User: A tyrosine on a helix of TEN1, a subunit of the CST complex, here from mormyrid fish, marks one end of the site where a 90-residue minibinder sits.

The target is: MPVFLQKKKSSAREMLPEPGVFHFPWEISSVQEGAAVRTYGRLLSYQPEASEAVLSSQHLSVQYDITVHTAFVEPFLPLLHSHYIVLGDVERTEGDGVMVRARVLNCVDGINLALLQQAIMEQRHYLQERDGEAPVQPTAE

The starting binder, our first template, is: GYSFIQFAVYVVAFFPFDVDDVKELAEDLGDDELVEILEKVEVKGIPSNYEEFNELIEKIMEVVEERPDISEKEKKFTKLQLKAFEKNNQ

This is the structural model for those sequences.
Amino acid sequence: MPVFLQKKKSSAREMLPEPGVFHFPWEISSVQEGAAVRTYGRLLSYQPEASEAVLSSQHLSVQYDITVHTAFVEPFLPLLHSHYIVLGDVERTEGDGVMVRARVLNCVDGINLALLQQAIMEQRHYLQERDGEAPVQPTAE
Amino acid sequence: GYSFIQFAVYVVAFFPFDVDDVKELAEDLGDDELVEILEKVEVKGIPSNYEEFNELIEKIMEVVEERPDISEKEKKFTKLQLKAFEKNNQ
Repeated sequence: MPVFLQKKKSSAREMLPEPGVFHFPWEISSVQEGAAVRTYGRLLSYQPEASEAVLSSQHLSVQYDITVHTAFVEPFLPLLHSHYIVLGDVERTEGDGVMVRARVLNCVDGINLALLQQAIMEQRHYLQERDGEAPVQPTAE
Repeated sequence: GYSFIQFAVYVVAFFPFDVDDVKELAEDLGDDELVEILEKVEVKGIPSNYEEFNELIEKIMEVVEERPDISEKEKKFTKLQLKAFEKNNQ
């Protein structure tokens, strides 16, 4: 079973990444640099020497590939063609390209993509209705 | 900051995890509702197989469903996210 984030040394608030907005893979190219995102895809390739992986997905017969920088999640076991979820920060690259600097990259084989897509849409509707009225955390300023 | 719903989805999406580490993170975040949910999870340590992993997901979904302070819309998308990540043995 793959290992995921185990941060134990410092305050979880300082080490815990922003939860990231869940985006469809075809939306990542339009996300602002520095934004925390979550998305998915099948592992198409991995180049450990470059710390780069490619997640691929298909929507309406169009293939969308997402370059993922993997240095912070290495070593990981690359299961080619398995489904992965990535949580990370969007980075713009040369030539108007985009990549995700992964803080989490997990194999999620067995995922029900139809349910995930439905969940993403429902979460968007919920957040749109709550815009400007967030839950209060225990230590509000 | 996190809502407990986003934290629960975050934890499940990043399986496998050591349940004790997740509880520690929840305590550090100071979210008493999340800590209460995680204390109801009976699996200890790292789930050792997909049945234990799925049992963890199902227990989290049960806790979410039982919470009277979570709106029906929040319950809906949270359960959909958790259900999407269930590992099956089909």

How do they fit together?

Reply: Every structure and outcome here is computed, with binding judged from modelled complexes rather than measured. The binder's fifth helix lies along the target helix running through Leu115 and that tyrosine, Tyr126. Its first helix meets the target's strands and the loop around Leu16.

User: Binder Phe77 rests on target Glu122, Gln123 and Tyr126, while Ile46 has no steady contact. Can you tell me whether Ile46Phe/Phe77Tyr improves affinity?

Reply: No, predicted affinity drops. The variant has no reliable pose, so neither mutation can be singled out.

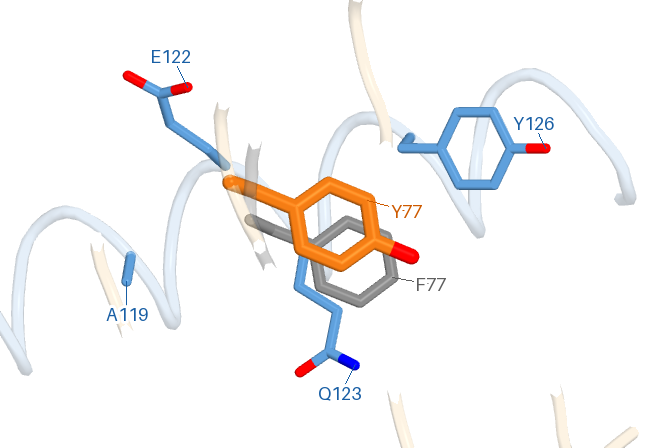
Phe77Tyr beside target Ala119, Glu122, Gln123 and Tyr126, with the old side chain gray, the new one orange and target residues blue. The close-ups each come from a single predicted structure, whose polar contacts are dashed; some don't hold up in repeat predictions, and the text doesn't count them.

User: Binder Lys83 lies against target Leu115, and Glu86 grazes Gly110. True or false: with Lys83Phe/Glu86Asp, the binder no longer binds as well as the template.

Reply: True, it is predicted to bind less well. Its placement is too uncertain for contacts to explain why.

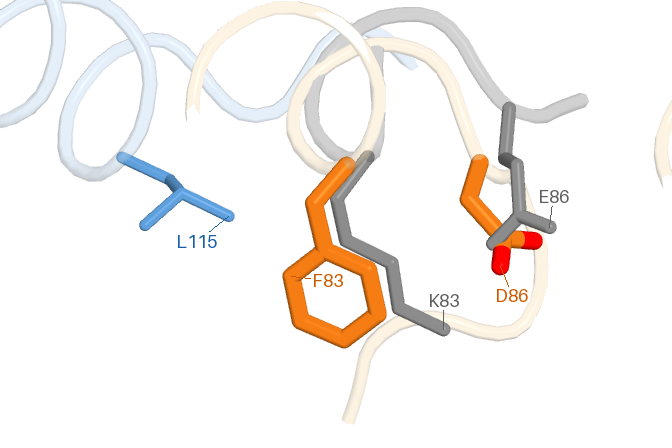
Lys83Phe/Glu86Asp with target Leu115.

User: Ala13, in the binder's first helix, only brushes target Val108. Is Ala13Glu expected to increase affinity?

Reply: Yes, a large increase is expected, and this becomes the template. Glu13 forms a salt bridge with target Arg38 and a backbone hydrogen bond to Asn106. The binder shifts, with its Asp21 replacing Leu29 against target Leu16. The likely reason for the gain is that glutamate offers Arg38 an opposite charge, with a reach that alanine lacks.

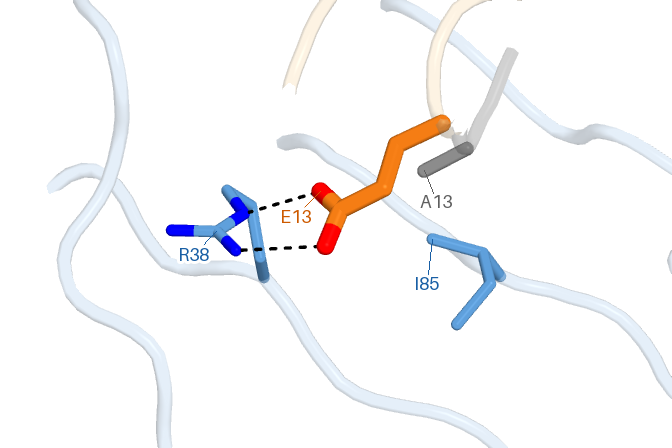
Ala13Glu with target Arg38 and Ile85.

User: In this template, neither Phe7 in the first helix nor Asn88 in the tail has a steady target contact. Say we engineer in Phe7Leu/Asn88Pro. Gain, loss or no real change?

Reply: A predicted gain, so both join Glu13 in the template. Leu7 grazes target Leu16, and Pro88 settles against Gly110. Binder Tyr2, Tyr10 and Phe14 pick up target Glu18, Leu87 and Arg38, respectively. Proline may steady the tail, though either mutation could be responsible.

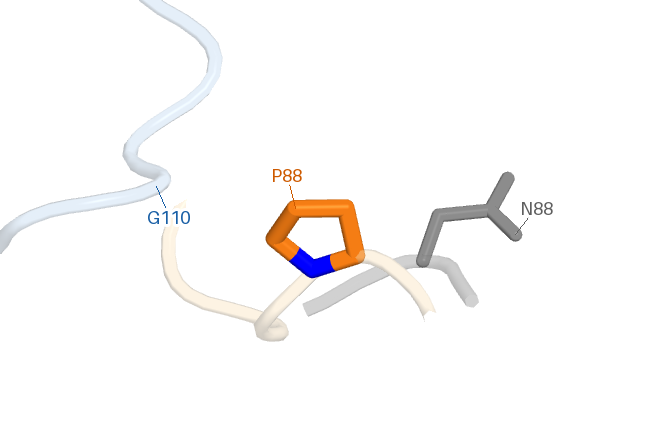
Asn88Pro with target Gly110.

User: In a binder loop, Ser71 hydrogen-bonds to target Tyr126, while Asp69 has no lasting contact. Does Asp69Glu/Ser71Pro help or hurt?

Reply: It hurts predicted binding. Glu69 still finds no partner, and Pro71 leans on Tyr126 without the hydrogen bond. Losing serine's hydroxyl is a plausible cause.

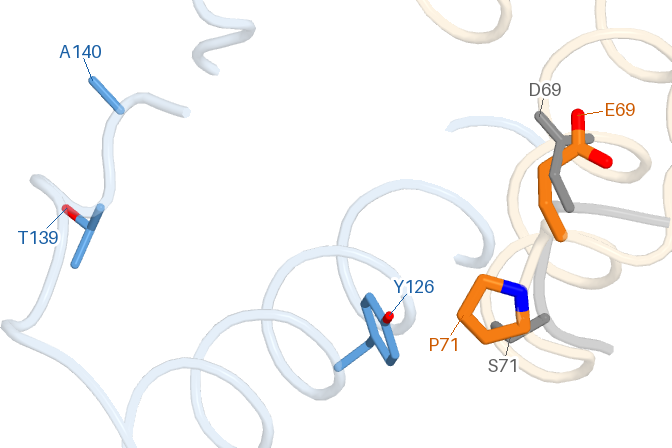
Asp69Glu/Ser71Pro with target Tyr126, Thr139 and Ala140.

User: Binder Phe77 now covers target Ala119, Glu122, Gln123 and Tyr126, and Gln81 lightly touches Arg38, Leu116, Ala119 and Ile120. Is Phe77Glu/Gln81Leu expected to enhance or reduce affinity?

Reply: It is expected to reduce it sharply, and no credible pose emerges. Trading a well-packed ring for a negative charge near target Glu122 could be costly, but Gln81Leu may contribute.

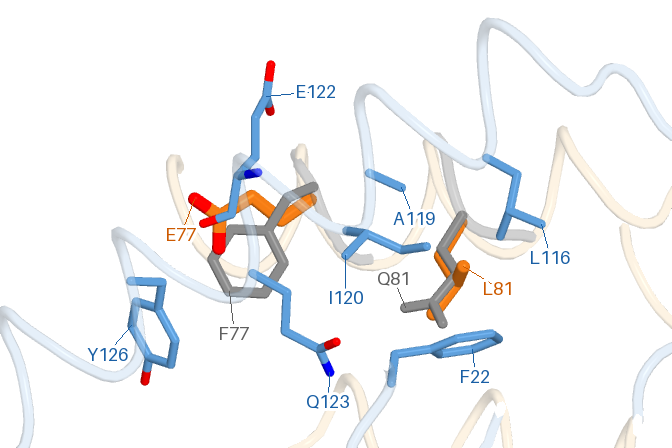
Phe77Glu/Gln81Leu with target Phe22, Leu116, Ala119, Ile120, Glu122, Gln123 and Tyr126.

User: Leu80, in the binder's fifth helix, sits on target Leu115, Gln118 and Ala119. Does Leu80Ile improve affinity?

Reply: No, predicted affinity is steady, and the template keeps leucine. Ile80 meets the same residues, suggesting that either hydrophobic side chain of this size fits.

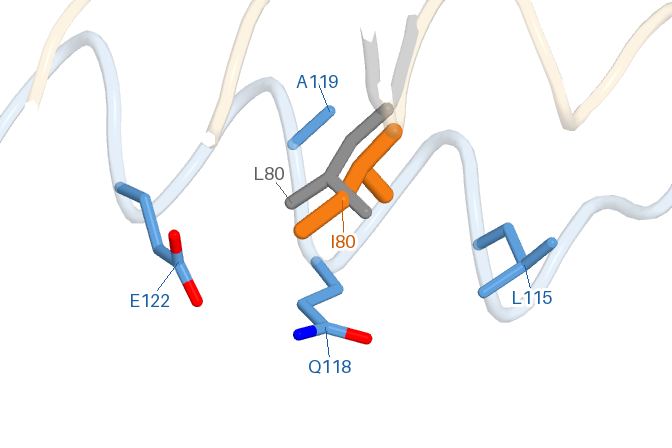
Leu80Ile with target Leu115, Gln118, Ala119 and Glu122.

User: Binder Lys76 just reaches target Glu122, and Ser71 has its hydrogen bond to Tyr126. True or false: Ser71Pro/Lys76Arg binds less well than the template.

Reply: True, according to the prediction. Arg76 makes a salt bridge with Glu122, but Pro71 only skims Tyr126, and binder Tyr2 loses target Glu18. Both variants with Pro71 give up the hydrogen bond and fare worse, which points toward serine mattering, though neither isolates it.

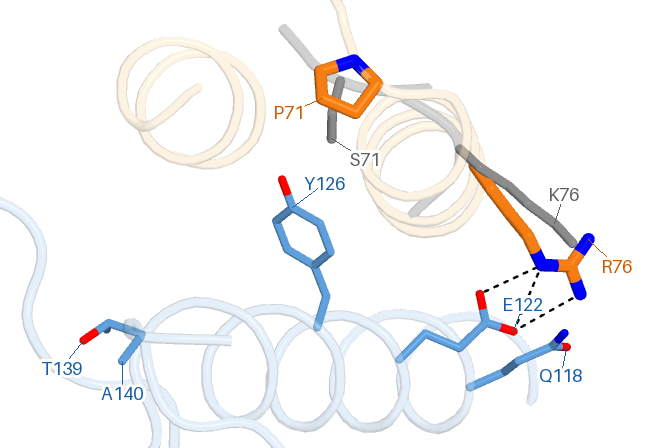
Ser71Pro/Lys76Arg with target Gln118, Glu122, Tyr126, Thr139 and Ala140.

User: Binder Lys73 lies along target Tyr126 and pairs with Glu129, while Leu80 contacts Leu115, Gln118 and Ala119. Is Lys73His/Leu80Tyr expected to increase affinity?

Reply: No, a large decrease is expected, with no dependable pose. Histidine is shorter than lysine and mostly uncharged, so it may miss Glu129, while tyrosine may crowd the target helix. Either could account for it.

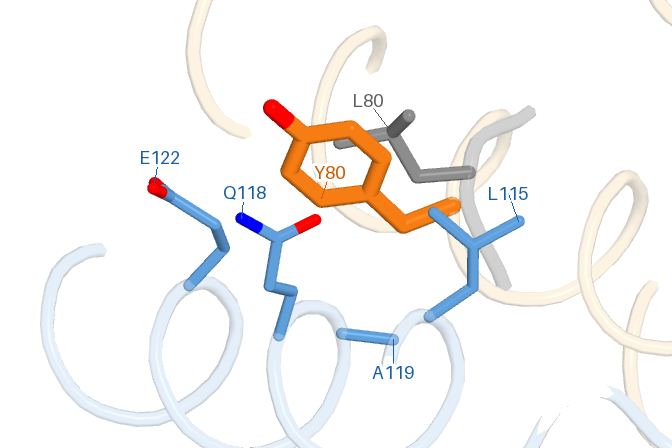
Leu80Tyr with target Leu115, Gln118, Ala119 and Glu122.

User: Binder Lys87 hydrogen-bonds to the backbone of target Asp109, and Phe77 lies on the helix from Ala119 to Tyr126. With Phe77Ala/Lys87Pro, is there a gain, a loss or no real change?

Reply: A large predicted loss, and the binder cannot be placed with confidence. Alanine removes the ring and proline cannot donate a hydrogen bond, so both contacts are probably compromised.

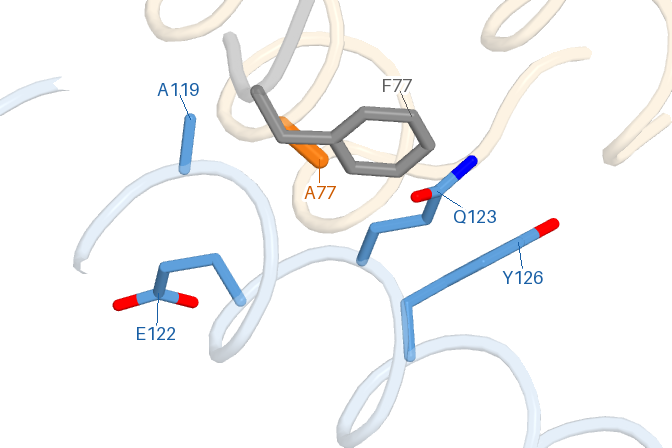
Phe77Ala with target Ala119, Glu122, Gln123 and Tyr126.

User: Asp21, in the binder's second helix, nestles against target Met15 and Leu16. Does Asp21Glu help or hurt?

Reply: It hurts, in the model. Glu21 leaves those partners and only grazes target Lys7 and Lys8. Binder Phe14 also loses target Val86, and Ser71 its bond to Tyr126. Since the charge is unchanged, the shorter side chain probably fits this loop better.

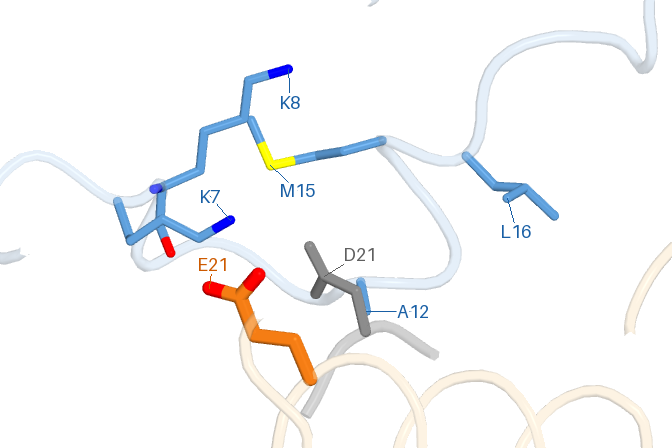
Asp21Glu with target Lys7, Lys8, Ala12, Met15 and Leu16.

User: Tyr10, in the binder's first helix, touches target Leu16 and Leu87. Is Tyr10Met expected to be affinity-enhancing or affinity-reducing?

Reply: Expected to be reducing. Met10 lies against target Pro17 instead. A slim, flexible chain seems less able than a broad ring to span the two leucines.

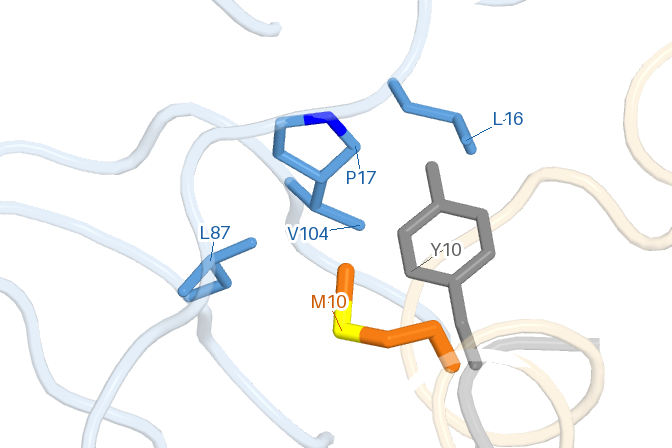
Tyr10Met with target Leu16, Pro17, Leu87 and Val104.

User: Glu24, in the binder's second helix, has no steady target contact. Can you tell me whether Glu24Gln improves affinity?

Reply: No, predicted affinity holds level, and the template stays. Gln24 finds no partner either, so the charge here seems to matter little.

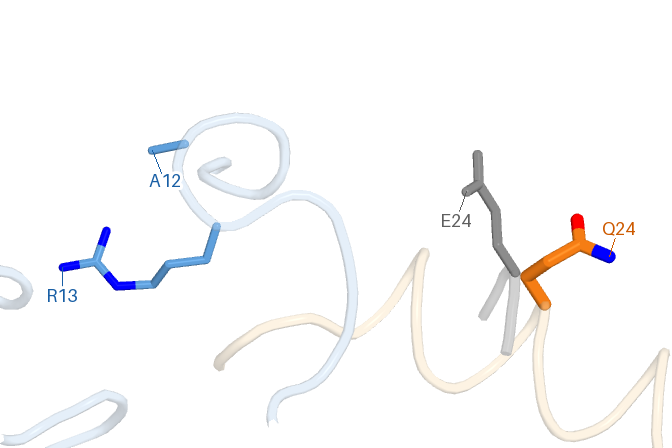
Glu24Gln with target Ala12 and Arg13.

User: Binder Phe85 sits against target Ile85, Val108 and Ile111, and Gln81 has its light contacts around Ala119. True or false: Gln81Val/Phe85Tyr weakens binding.

Reply: True, it is predicted to bind far less well. Val81 rests on Ala119, while Tyr85 keeps Val108 and Ile111 but loses target Ile85. The binder shifts, and its Tyr2, Tyr10 and Phe14 each lose a contact. A hydroxyl may be unwelcome in this greasy patch, although valine, which favors helices less than glutamine does, could share the blame.

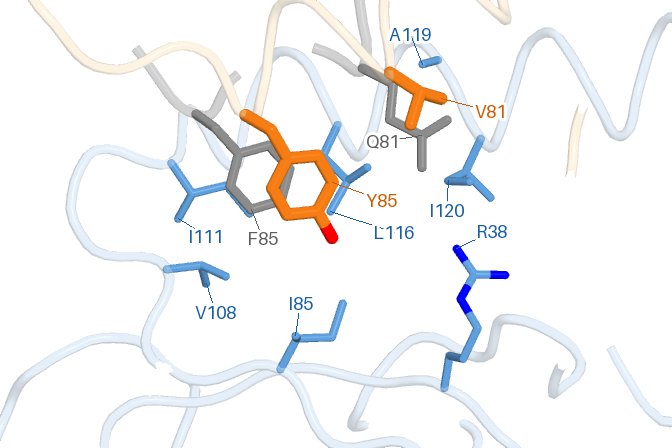
Gln81Val/Phe85Tyr with target Arg38, Ile85, Val108, Ile111, Leu116, Ala119 and Ile120.

User: Binder Gly1 grazes target Pro19. Glu13 pairs with target Arg38, touches Ile85 and makes a backbone hydrogen bond to Asn106. Is Gly1Val/Glu13Tyr expected to increase affinity?

Reply: No, a decrease is expected. Tyr13 keeps the backbone bond and spreads over target Arg38, Ile85, Val86 and Leu87, but the salt bridge is gone. The pose changes, Val1 reaches target Tyr126, and binder Tyr2 loses Leu16, Pro17 and Glu18. Extra packing may not make up for the charge pair, though Gly1Val could also matter.

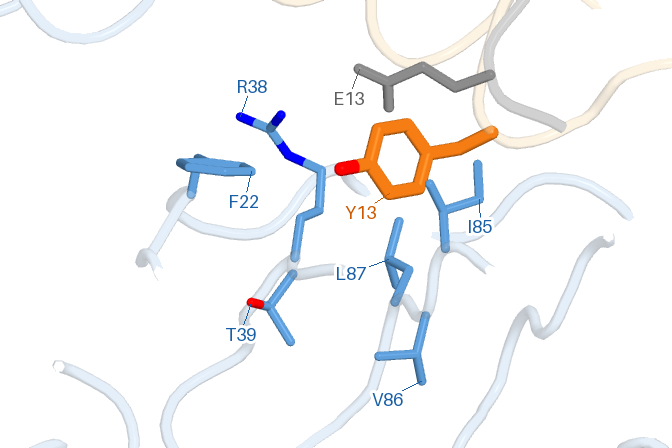
Glu13Tyr with target Phe22, Arg38, Thr39, Ile85, Val86 and Leu87.

User: Say we make Phe77Leu alone, replacing the binder ring that covers target Ala119, Glu122, Gln123 and Tyr126. Gain, loss or no real change?

Reply: A large predicted loss. Leu77 keeps the other partners but no longer reaches Ala119. The binder shifts, loosening Tyr2 from the target loop and Phe14 from Arg38. This isolates position 77, and suggests that being hydrophobic is not enough: phenylalanine's size and flat shape seem to hold the binder in place.

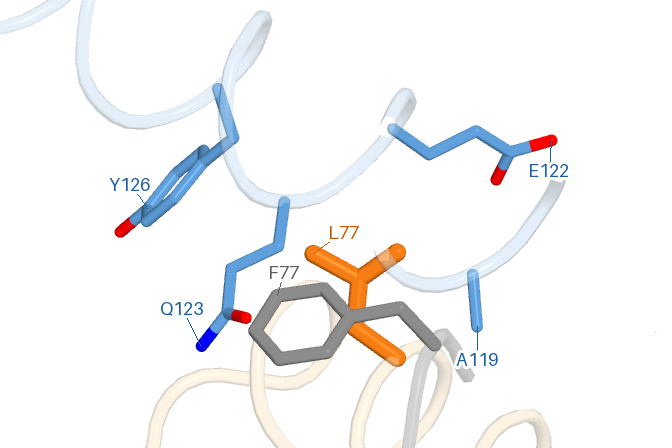
Phe77Leu with target Ala119, Glu122, Gln123 and Tyr126.

User: Binder Tyr10 bridges target Leu16 and Leu87. Does Tyr10Pro help or hurt?

Reply: It is predicted to hurt. Pro10 has no steady contact, the pose moves, and binder Phe15 loses its backbone hydrogen bond to target Asn106. Proline lacks the ring's reach and may also distort the first helix.

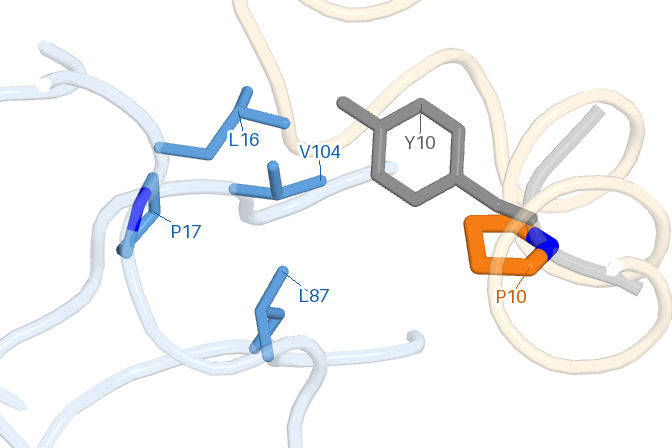
Tyr10Pro with target Leu16, Pro17, Leu87 and Val104.

User: Binder Val9 skims target Arg38, and Glu74 presses against Tyr126. Is Val9Pro/Glu74Asp expected to enhance or reduce affinity?

Reply: It is expected to reduce it greatly, leaving no trustworthy pose. Proline could disrupt the first helix, and the shorter aspartate could fall short of Tyr126, but their effects cannot be separated.

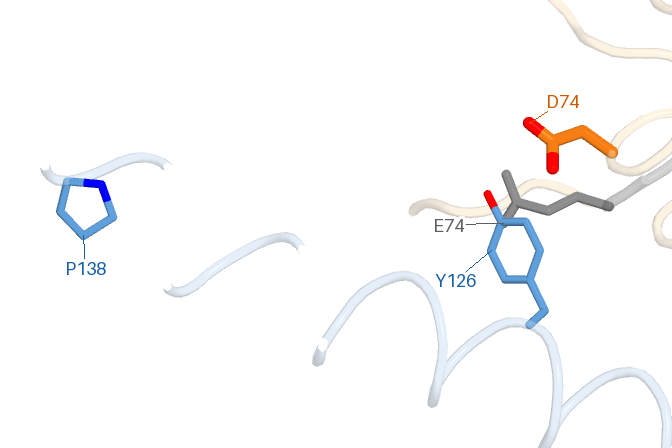
Glu74Asp with target Tyr126 and Pro138.

User: Does Tyr10Leu, replacing the binder ring between target Leu16 and Leu87, improve affinity?

Reply: No, predicted affinity drops. Leu10 makes no lasting contact, and binder Phe14 loses target Ile85 and Val86. Methionine, proline and leucine all fail to bridge the two leucines, so tyrosine's reach and breadth probably matter.

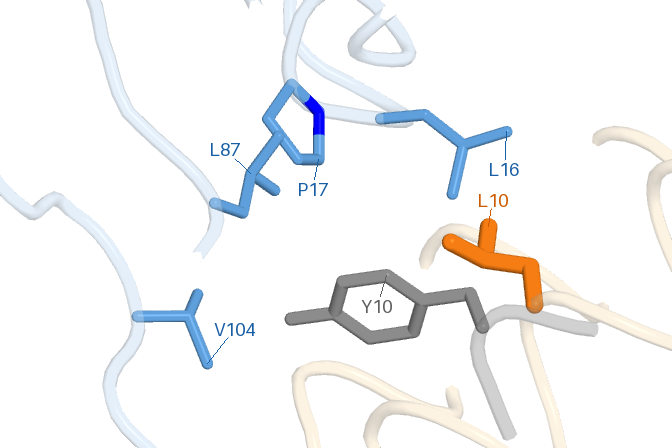
Tyr10Leu with target Leu16, Pro17, Leu87 and Val104.

User: Which design is best overall?

Reply: The template carrying Phe7Leu/Ala13Glu/Asn88Pro, which has a confidently modelled interface and is predicted to bind far better than the starting design.

Its sequence is: GYSFIQLAVYVVEFFPFDVDDVKELAEDLGDDELVEILEKVEVKGIPSNYEEFNELIEKIMEVVEERPDISEKEKKFTKLQLKAFEKPNQ

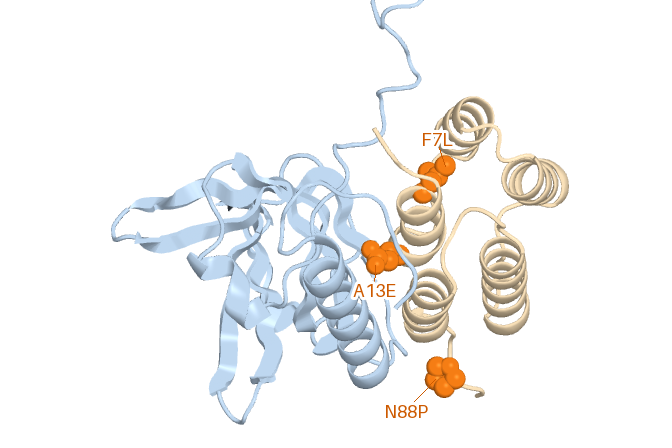
The whole final complex, with the target pale blue, the binder pale orange and side chains that differ from the start as orange spheres.

User: What does this target want from a binder?

Reply: The predictions favor glutamate at binder position 13 to pair with target Arg38, and phenylalanine at 77 against the helix bearing Tyr126. They also favor tyrosine at 10, across target Leu16 and Leu87, and the short aspartate at 21, beside Met15 and Leu16. Position 80 accepts leucine or isoleucine. Binder Phe14 covers the target strands and Tyr2 the loop around Pro17, though neither is varied.

On weaker evidence from paired mutations, they favor Leu7 with Pro88, Phe85 in the target's hydrophobic patch, Lys87 by target Asp109, and Ser71, Lys73 and Glu74 around target Tyr126.

They argue against replacing the rings at 10 and 77 with non-aromatic side chains, lengthening Asp21, putting proline within the first helix, and probably giving up polar bonds to Arg38 or Tyr126 in exchange for packing alone.